The target is a phage tail assembly chaperone from Wielerella bovis.

Target sequence: MMSKLKLNPNATFKLVVNIPVIGGEPEPVELECKTRGIKEMQALYDRLPNETALSILSDVAVGWNLAEAFTPQNFALLLDNYPKAAMVIFNAYDAEIYNEREKN

Starting binder sequence: SFEEEDEEKFEEILERVIEIAEFFPPEIAEAIEKIVALASDEDEEFDVSAARQSFFDNVLDNIDDDADADIADDLLRLSGQLRQLERFHRARRA

Predicted structure:
């Protein structure tokens, strides 16, 4: 019986993140994110000291389920309007790459 | 193997984490310092994923939503550096 595992995984995957909102419950946002192997993730970490959150996360997210179109300008606006979003997104992305998310 | 150069890199990462912590409210800075102490103790079992989640929860509770973009950069750098600390901590204990 042959394994169904793809040696070359899909280029992207879906990631739901809960963005904190002033005066309300966090709002779930579905991002489309680039798949990274461990070596590629380490390369991303090596960029952190010299780059902004916007620059790093712009190389992570490639789409979303918001009503507005996914554009560099709109992604920048998300991170500017929701200062905690960058950490929420990066932490969720890291946990997914390392398969450390807790499941019920 | 954990060589002298690895020890120097580990100490550099710890120093950067402590420097970033100084820009956060005291409660968050104190939590970060406890994480650093645990990561530095090679006899201590250290679950960095749990530590990152606890720190993240503290940020959500204590950082104003209108914080500027510099806070966002520091949050990402810290999150990445905590992952690097986990890797060195495990290598040091091996």
């Amino acid at each position: 019986m042959m394994s169904k595992l793809k040696l070359n995984p899909n280029a992207t995957f879906k990631l739901v993140v809960n963005i904190p909102v002033i005066g309300g419950e966090p709002e779930p946002v579905e991002l489309e994110c680039k798949t990274r192997g461990i070596k590629e993730m380490q390369a991303l970490y090596d960029r952190l000291p010299n780059e902004t959150a916007l620059s790093i996360l712009s190389d992570v997210a490639v789409g979303w389920n918001l009503a507005e179109a996914f554009t560099p300008q709109n992604f920048a606006l998300l991170l500017d309007n929701y200062p905690k979003a960058a950490m929420v997104i990066f932490n969720a992305y890291d946990a997914e790459i390392y398969n450390e998310r807790e499941k019920n | 193997s954990f060589e002298e150069e690895d020890e120097e890199k580990f100490e550099e990462i710890l120093e950067r984490v402590i420097e970033i912590a100084e820009f956060f409210p005291p409660e968050i800075a104190e939590a970060i310092e406890k994480i650093v102490a645990l990561a530095s103790d090679e006899d201590e079992e250290f679950d960095v994923s749990a530590a990152r989640q606890s720190f993240f929860d503290n940020v959500l509770d204590n950082i104003d939503d209108d914080a500027d973009a510099d806070i966002a950069d520091d949050l990402l750098r810290l999150s990445g550096q905590l992952r690097q600390l986990e890797r060195f901590h495990r290598a040091r204990r091996a």

All structures and effects on binding described here are computed, and none has been tested experimentally.

## Variant 1: Q84R

Q84R, in helix 4 of the binder, ranks worse than the starting design, which remains the parent. Q84 only grazes target Q42, Y45 and D46. Arginine might seem a good partner for that aspartate, but the variant has no reliably modeled binding position, so the cause of the setback is unclear.

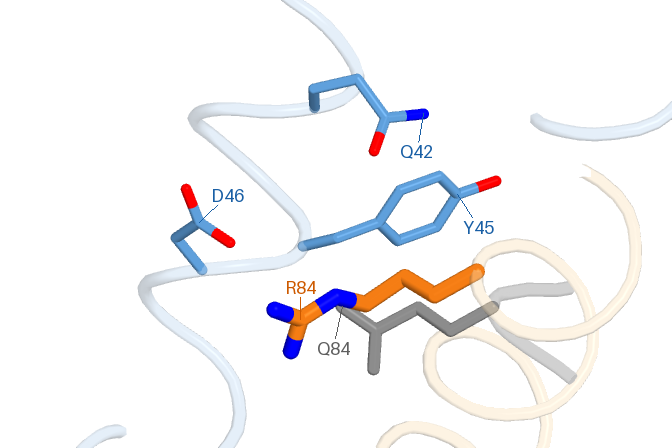
Q84R beside target Q42, Y45 and D46, with the old side chain in gray, the new one in orange and target residues in blue. Each close-up shows one of several predicted models, with close polar atoms joined by dashes; the discussion ignores those that don't recur across predictions.

## Variant 2: R83E and R87K

The helix 4 pair R83E and R87K is disfavored by the calculation and dropped. In the parent, R83 lies against target Y45 and Y98 and forms salt bridges with D94 and E100, while R87 hydrogen-bonds to target Q42. The variant cannot be placed with confidence. Glutamate would plausibly be repelled by the acidic patch, though the shorter lysine could also contribute.

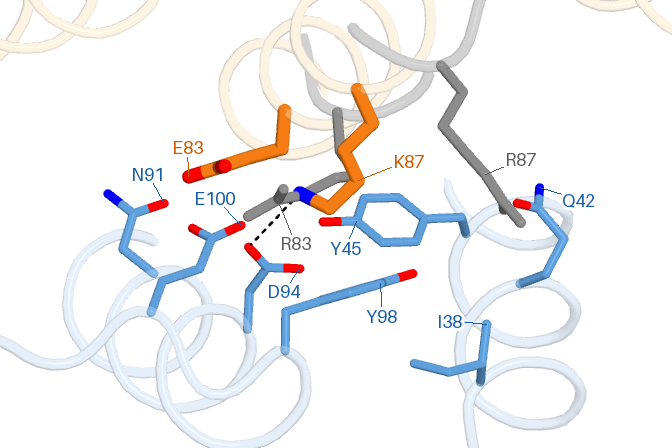
R83E and R87K with nearby target residues, including Q42, Y45, D94 and E100.

## Variant 3: R83V and R87N

Combining R83V with R87N gives a design expected to be a weaker binder, and the parent stays. Both long, positive side chains become short and neutral, so the salt bridges to target D94 and E100 cannot form and Q42 may be out of reach. With no dependable model of the complex, neither edit can be singled out.

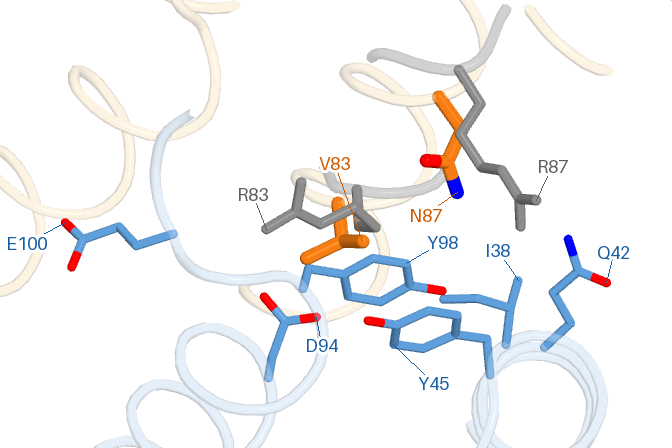
R83V and R87N near target Q42, Y45, D94, Y98 and E100.

## Variant 4: F56I and L76R

F56I in helix 3 and L76R in helix 4 together rank far worse and are discarded. Binder F56 rests on target M87 and V88, and L76 fills a hydrophobic pocket lined by target L48, A53, I56, L57, A86 and F90. The variant's placement is uncertain. Burying a charged arginine in that pocket is the likelier problem, since isoleucine at least keeps position 56 nonpolar.

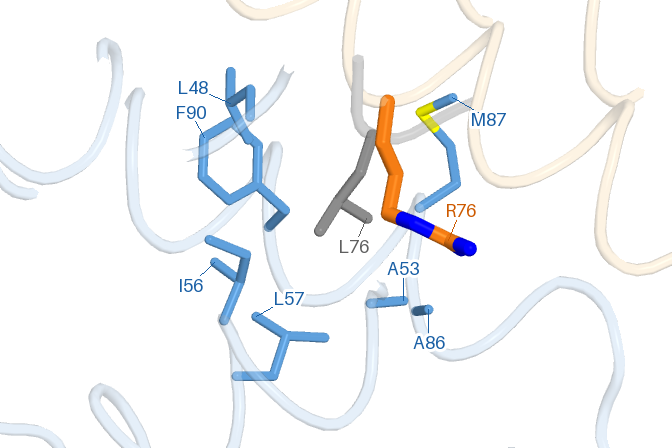
L76R among target L48, A53, I56, L57, A86, M87 and F90.

## Variant 5: D73K

With D73K alone, in helix 4, the design is predicted to bind far more weakly, so the parent is kept. D73 sits against target T52 and hydrogen-bonds to the backbone of target A53. A short carboxylate can accept a hydrogen bond from a backbone NH, which lysine cannot do. That difference may be why no convincing complex emerges.

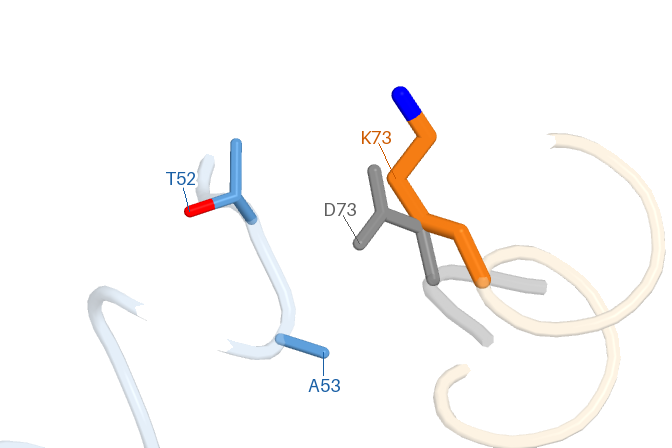
D73K beside target T52 and A53.

## Variant 6: L76Q and R83E

The calculation strongly disfavors L76Q with R83E, and neither is retained. Glutamine would bring a polar amide into the pocket that L76 fills around target A53 and F90, and glutamate would face target D94 and E100 with a like charge. Both are plausible liabilities, but the binding geometry is unresolved and their effects cannot be separated.

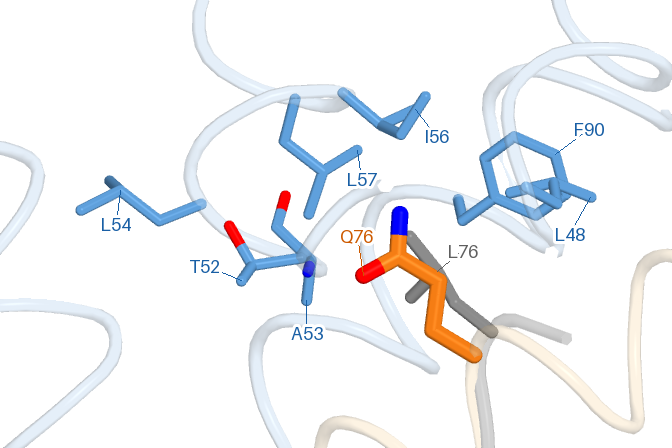
L76Q, with the variant laid onto the parent's pose, near target L48, A53, I56, L57 and F90.

## Variant 7: D73N and R83G

D73N with R83G ranks about level with the parent, which stays in place. Asparagine keeps the contact with target T52 and the hydrogen bond to the A53 backbone, suggesting that a short acceptor matters more here than charge.

Glycine gives up the packing and salt bridges of R83, and binder S79 leaves target F90. Meanwhile, binder R87 pairs with target D94 and hydrogen-bonds to Y45, and binder Q84 settles against that tyrosine. These neighbors may compensate for the missing arginine.

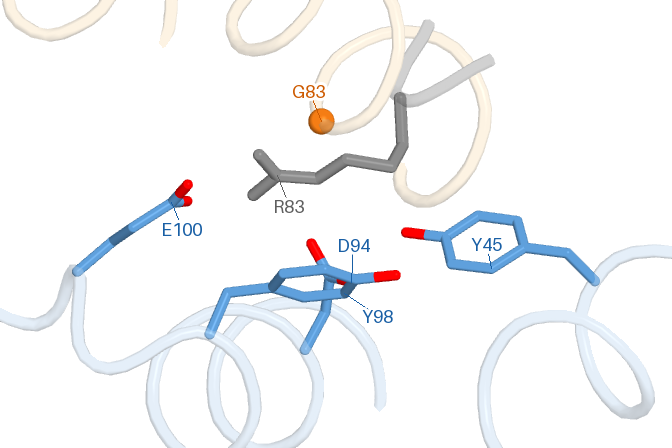
R83G near target Y45, D94, Y98 and E100.

## Variant 8: A67W

A67W, in the loop before helix 4, leaves predicted binding essentially unchanged and is not adopted. Alanine only brushes target P83, whereas tryptophan lies across P83 and K84. Other contacts shift too: binder S79 replaces R52 as the hydrogen-bond partner of target N91, and binder V59 leaves target M87. The added surface brings no net gain.

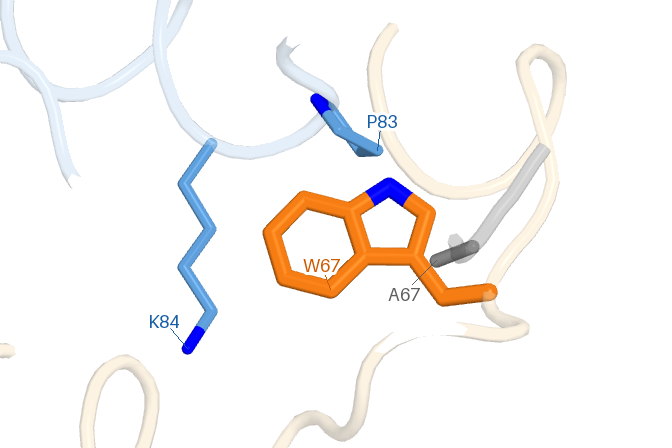
A67W beside target P83 and K84.

## Variant 9: D73R and L76V

Together, D73R and L76V are expected to make a much weaker binder, and both are set aside. Arginine, like lysine, cannot accept the hydrogen bond that D73 takes from the target A53 backbone. Valine is smaller than L76 but still suits a nonpolar pocket. No trustworthy complex is modeled, though the earlier D73K result makes arginine the main suspect.

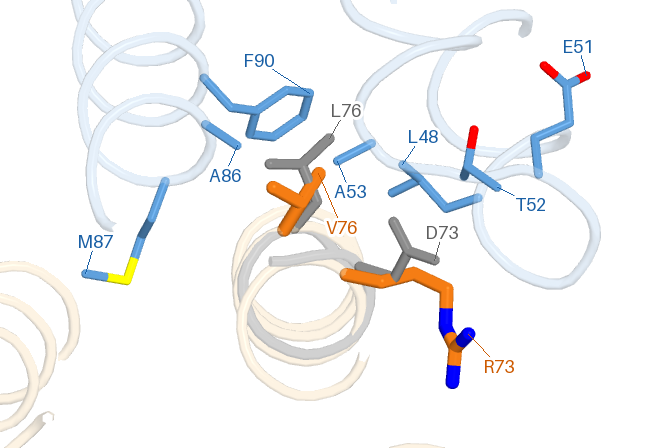
D73R and L76V with target residues including T52, A53, A86 and F90.

## Variant 10: F56V

F56V is favored by the calculation and becomes the new parent. The helix 3 phenylalanine lies on target M87 and V88, while valine makes only glancing contact with M87 and N91. Binder S79 also loses its contact with target F90. These losses do not explain the gain, although a smaller side chain may let the helix sit more comfortably.

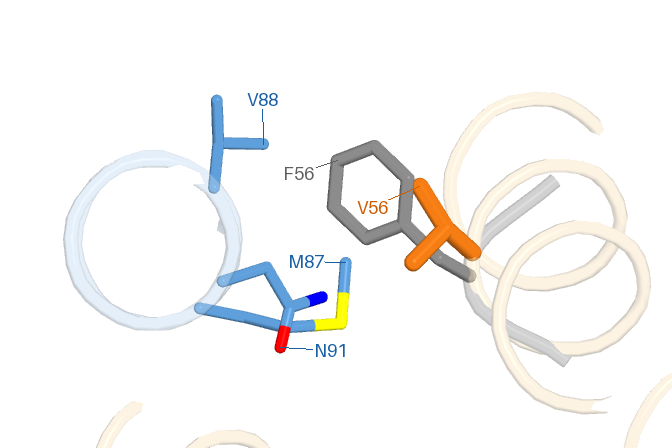
F56V near target M87, V88 and N91.

## Variant 11: R52E and D73F

R52E in helix 3, paired with D73F, ranks far below the new parent and is dropped. Binder R52 hydrogen-bonds to target N91, and glutamate would put a negative charge near target D94. Phenylalanine at 73 is bulky and has no acceptor for the target A53 backbone. Either could be responsible, and the variant's position on the target remains uncertain.

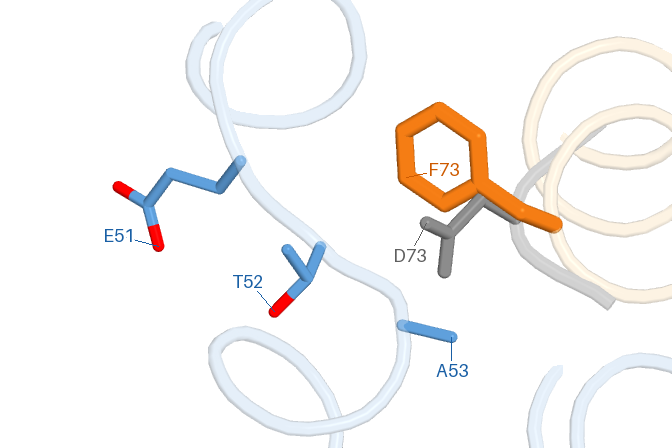
D73F beside target E51, T52 and A53.

## Variant 12: R16E and L76V

The variant carrying R16E in helix 1 and L76V is predicted to bind more tightly, and it takes over as parent. R16 has no consistent target contact, but E16 rests against target P49. V76 keeps contact with target A53, A86 and F90 while giving up L48 and L57, and binder S79 returns to F90.

The gain cannot be assigned to either edit. Still, valine can evidently serve in this pocket, which strengthens the case against D73R in variant 9.

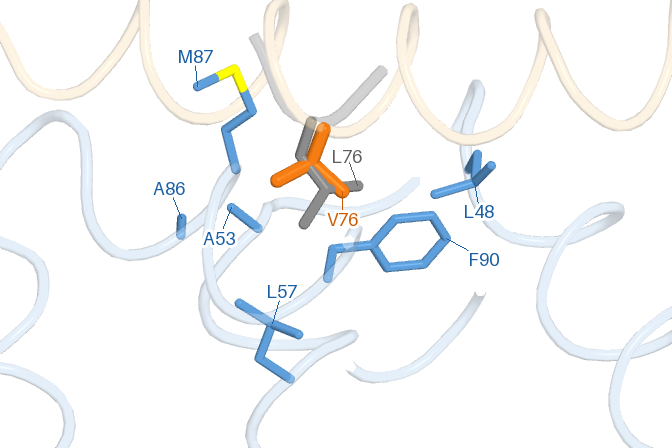
L76V among target L48, A53, L57, A86, M87 and F90.

## Variant 13: D73K

Repeated on the current parent, D73K ranks worse and is again left out. This time the complex can be modeled. Lysine loses the hydrogen bond to target A53 and only skims the surrounding residues. Binder R77 also loses its hydrogen bonds to the backbone of target L48 and E51, and binder S79 its bond to target N91.

New contacts farther along helix 4, including a salt bridge from binder R90 to target E100, do not make up the difference. D73 may therefore help hold neighboring interactions in place.

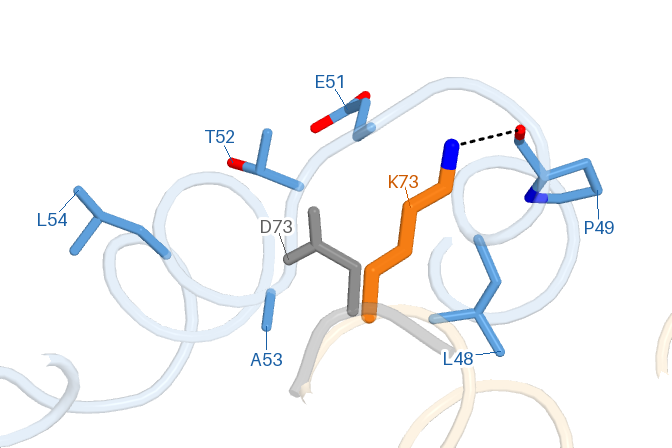
D73K beside target L48, P49, E51, T52, A53 and L54.

## Variant 14: A67L

The calculation is indifferent to A67L, so the parent keeps its alanine. Leucine turns a light touch on target P83 into closer packing, with no changes elsewhere. As with tryptophan, extra hydrophobic contact from this loop position appears to be worth little.

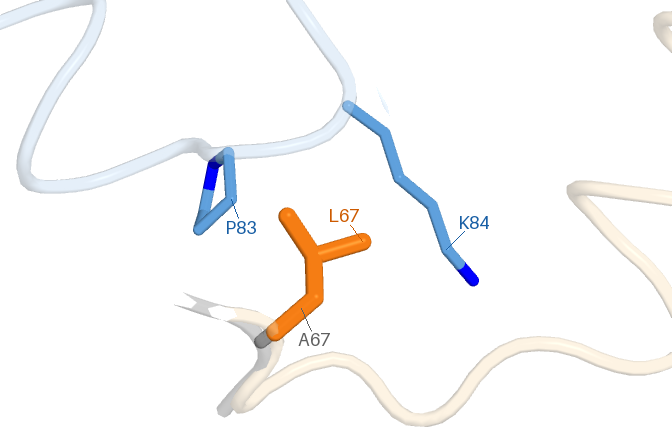
A67L near target P83 and K84.

## Variant 15: I63S and G80V

I63S, in the loop after helix 3, and G80V, in helix 4, are predicted to weaken binding greatly and are not kept. I63 lies against target K84 and makes a backbone hydrogen bond with it, and serine preserves neither interaction. Valine presses on target Y45, L48 and F90, which G80 only approaches.

Around it, binder S79 leaves target F90, R83 leaves target Y45, and R52 loses a salt bridge to target D94. Valine may wedge the helix away from the surface, but the loosened loop could account for the result as well.

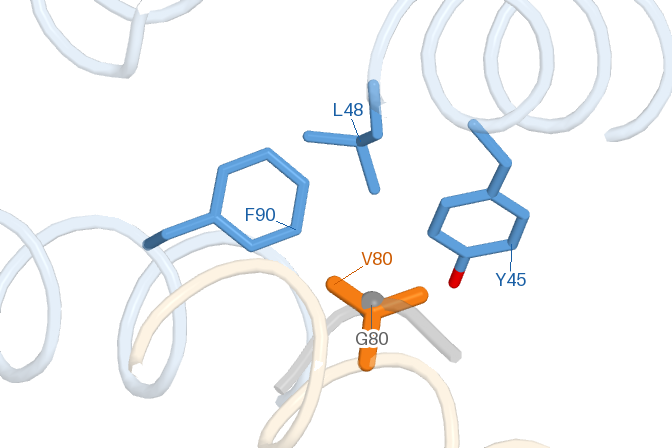
G80V facing target Y45, L48 and F90.

## Variant 16: V59A and L75F

V59A in helix 3 with L75F in helix 4 is disfavored, leaving the parent unchanged. Both original side chains pack against target M87. Phenylalanine keeps that contact, but alanine no longer reaches it. Binder I63 shifts from target K84 to M87, and binder S79 loses its hydrogen bond to target N91. Moving bulk from one helix to the other seems to disturb the fit around the methionine.

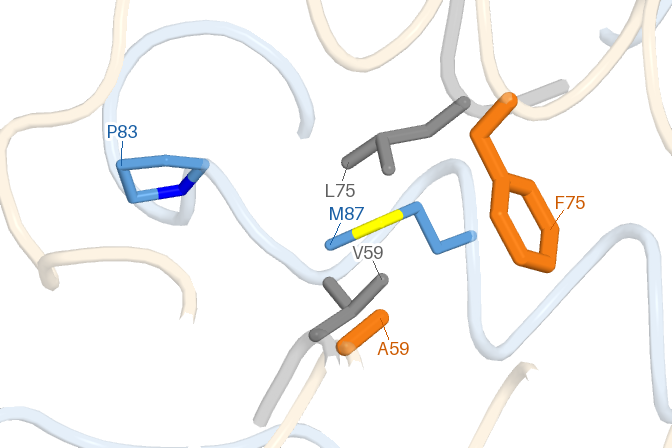
V59A and L75F near target P83 and M87.

## Variant 17: E16L and D73Q

E16L combined with D73Q is expected to bind much more weakly, and the parent stands. L16 largely loses the contact E16 makes with target P49. Q73 keeps the contacts with target T52 and A53 and adds a hydrogen bond to the E51 backbone.

Elsewhere, binder S79 loses target F90 and N91, and binder R52 loses target D94, while binder R83 and R87 gain contacts. The longer glutamine may displace helix 4 in making its hydrogen bonds, though its effect is not isolated from that of E16L.

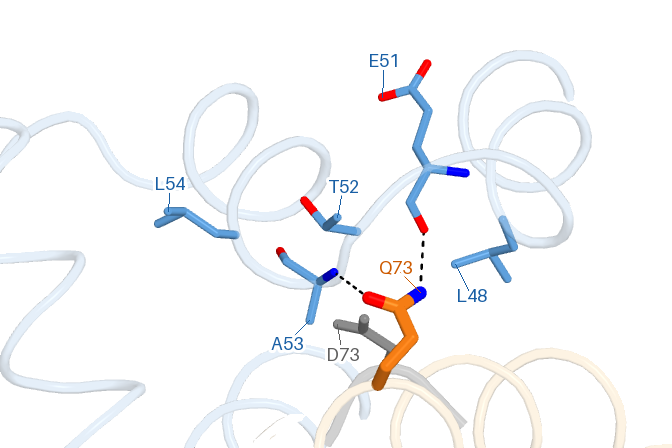
D73Q beside target L48, E51, T52, A53 and L54.

## Variant 18: F46A and R87H

F46A, in a binder loop, together with R87H in helix 4, ranks better, and both edits are carried forward. Neither side chain at 46 makes lasting contact with the target. R87 hydrogen-bonds to target Q42, whereas H87 hydrogen-bonds to target Y45 and packs against Y45 and Y98.

A ring that is both aromatic and polar suits these tyrosines, and may outweigh the lost contacts of binder R52 with target D94 and binder R83 with target Y98. An indirect contribution from F46A remains possible.

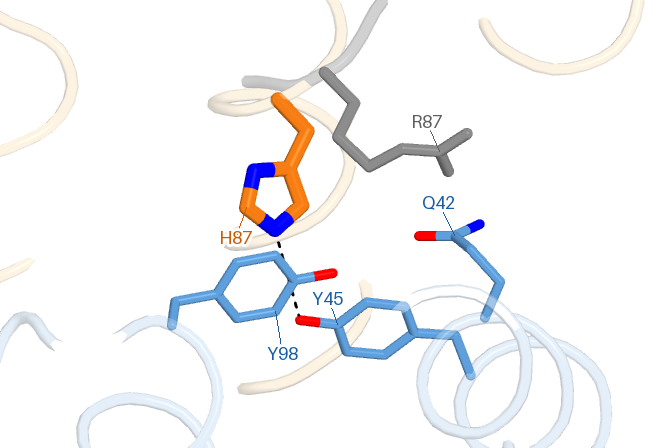
R87H near target Q42, Y45 and Y98.

## The resulting design

Variant 18 is the best design overall. It carries R16E, F46A, F56V, L76V and R87H, ranks far better than the start, and has a confidently predicted interface.

Final binder sequence: SFEEEDEEKFEEILEEVIEIAEFFPPEIAEAIEKIVALASDEDEEADVSAARQSFVDNVLDNIDDDADADIADDLVRLSGQLRQLEHFHRARRA

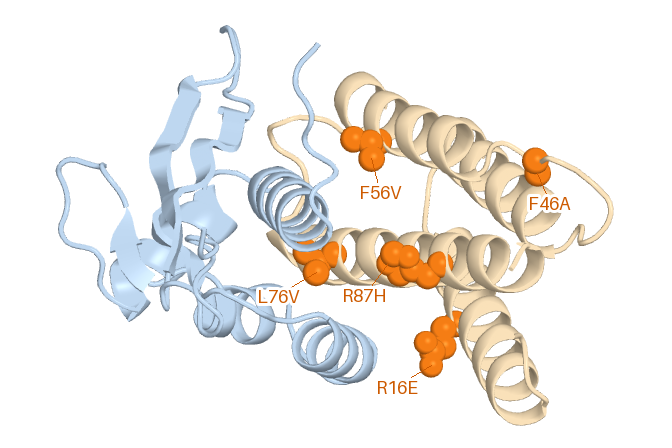
The whole final complex, with the target in pale blue, the binder in pale orange and side chains that differ from the start as orange spheres.

## What this target wants from a binder

The predictions favor an interface carried mainly by binder helix 4. Position 73 calls for a short hydrogen-bond acceptor facing the target A53 backbone: aspartate, or apparently asparagine. Beside it, R77 bonds to the backbone of target L48 and E51. Position 76 suits a nonpolar side chain, valine or leucine, against target A53, A86 and F90, with S79 bridging target F90 and N91.

Farther along, the best design places histidine at 87 against target Y45 and Y98, and arginines at 83 and 90 toward the acidic D94 and E100 patch, although R83 can be lost when neighbors step in. Binder V59, L60 and L75 cover target M87, and valine is preferred to phenylalanine at nearby position 56. Binder I63 and D65 hold target K84 through packing, a backbone hydrogen bond and a salt bridge, while binder E16 rests on target P49.

The calculations argue most clearly against lysine at 73, and also against arginine at 84. From paired edits, and so with less certainty, they discourage other long or bulky residues at 73, polar or charged ones at 76, glutamate at 83, added bulk at 80, and trimming V59 or I63. Larger hydrophobic side chains at 67 bring no predicted benefit.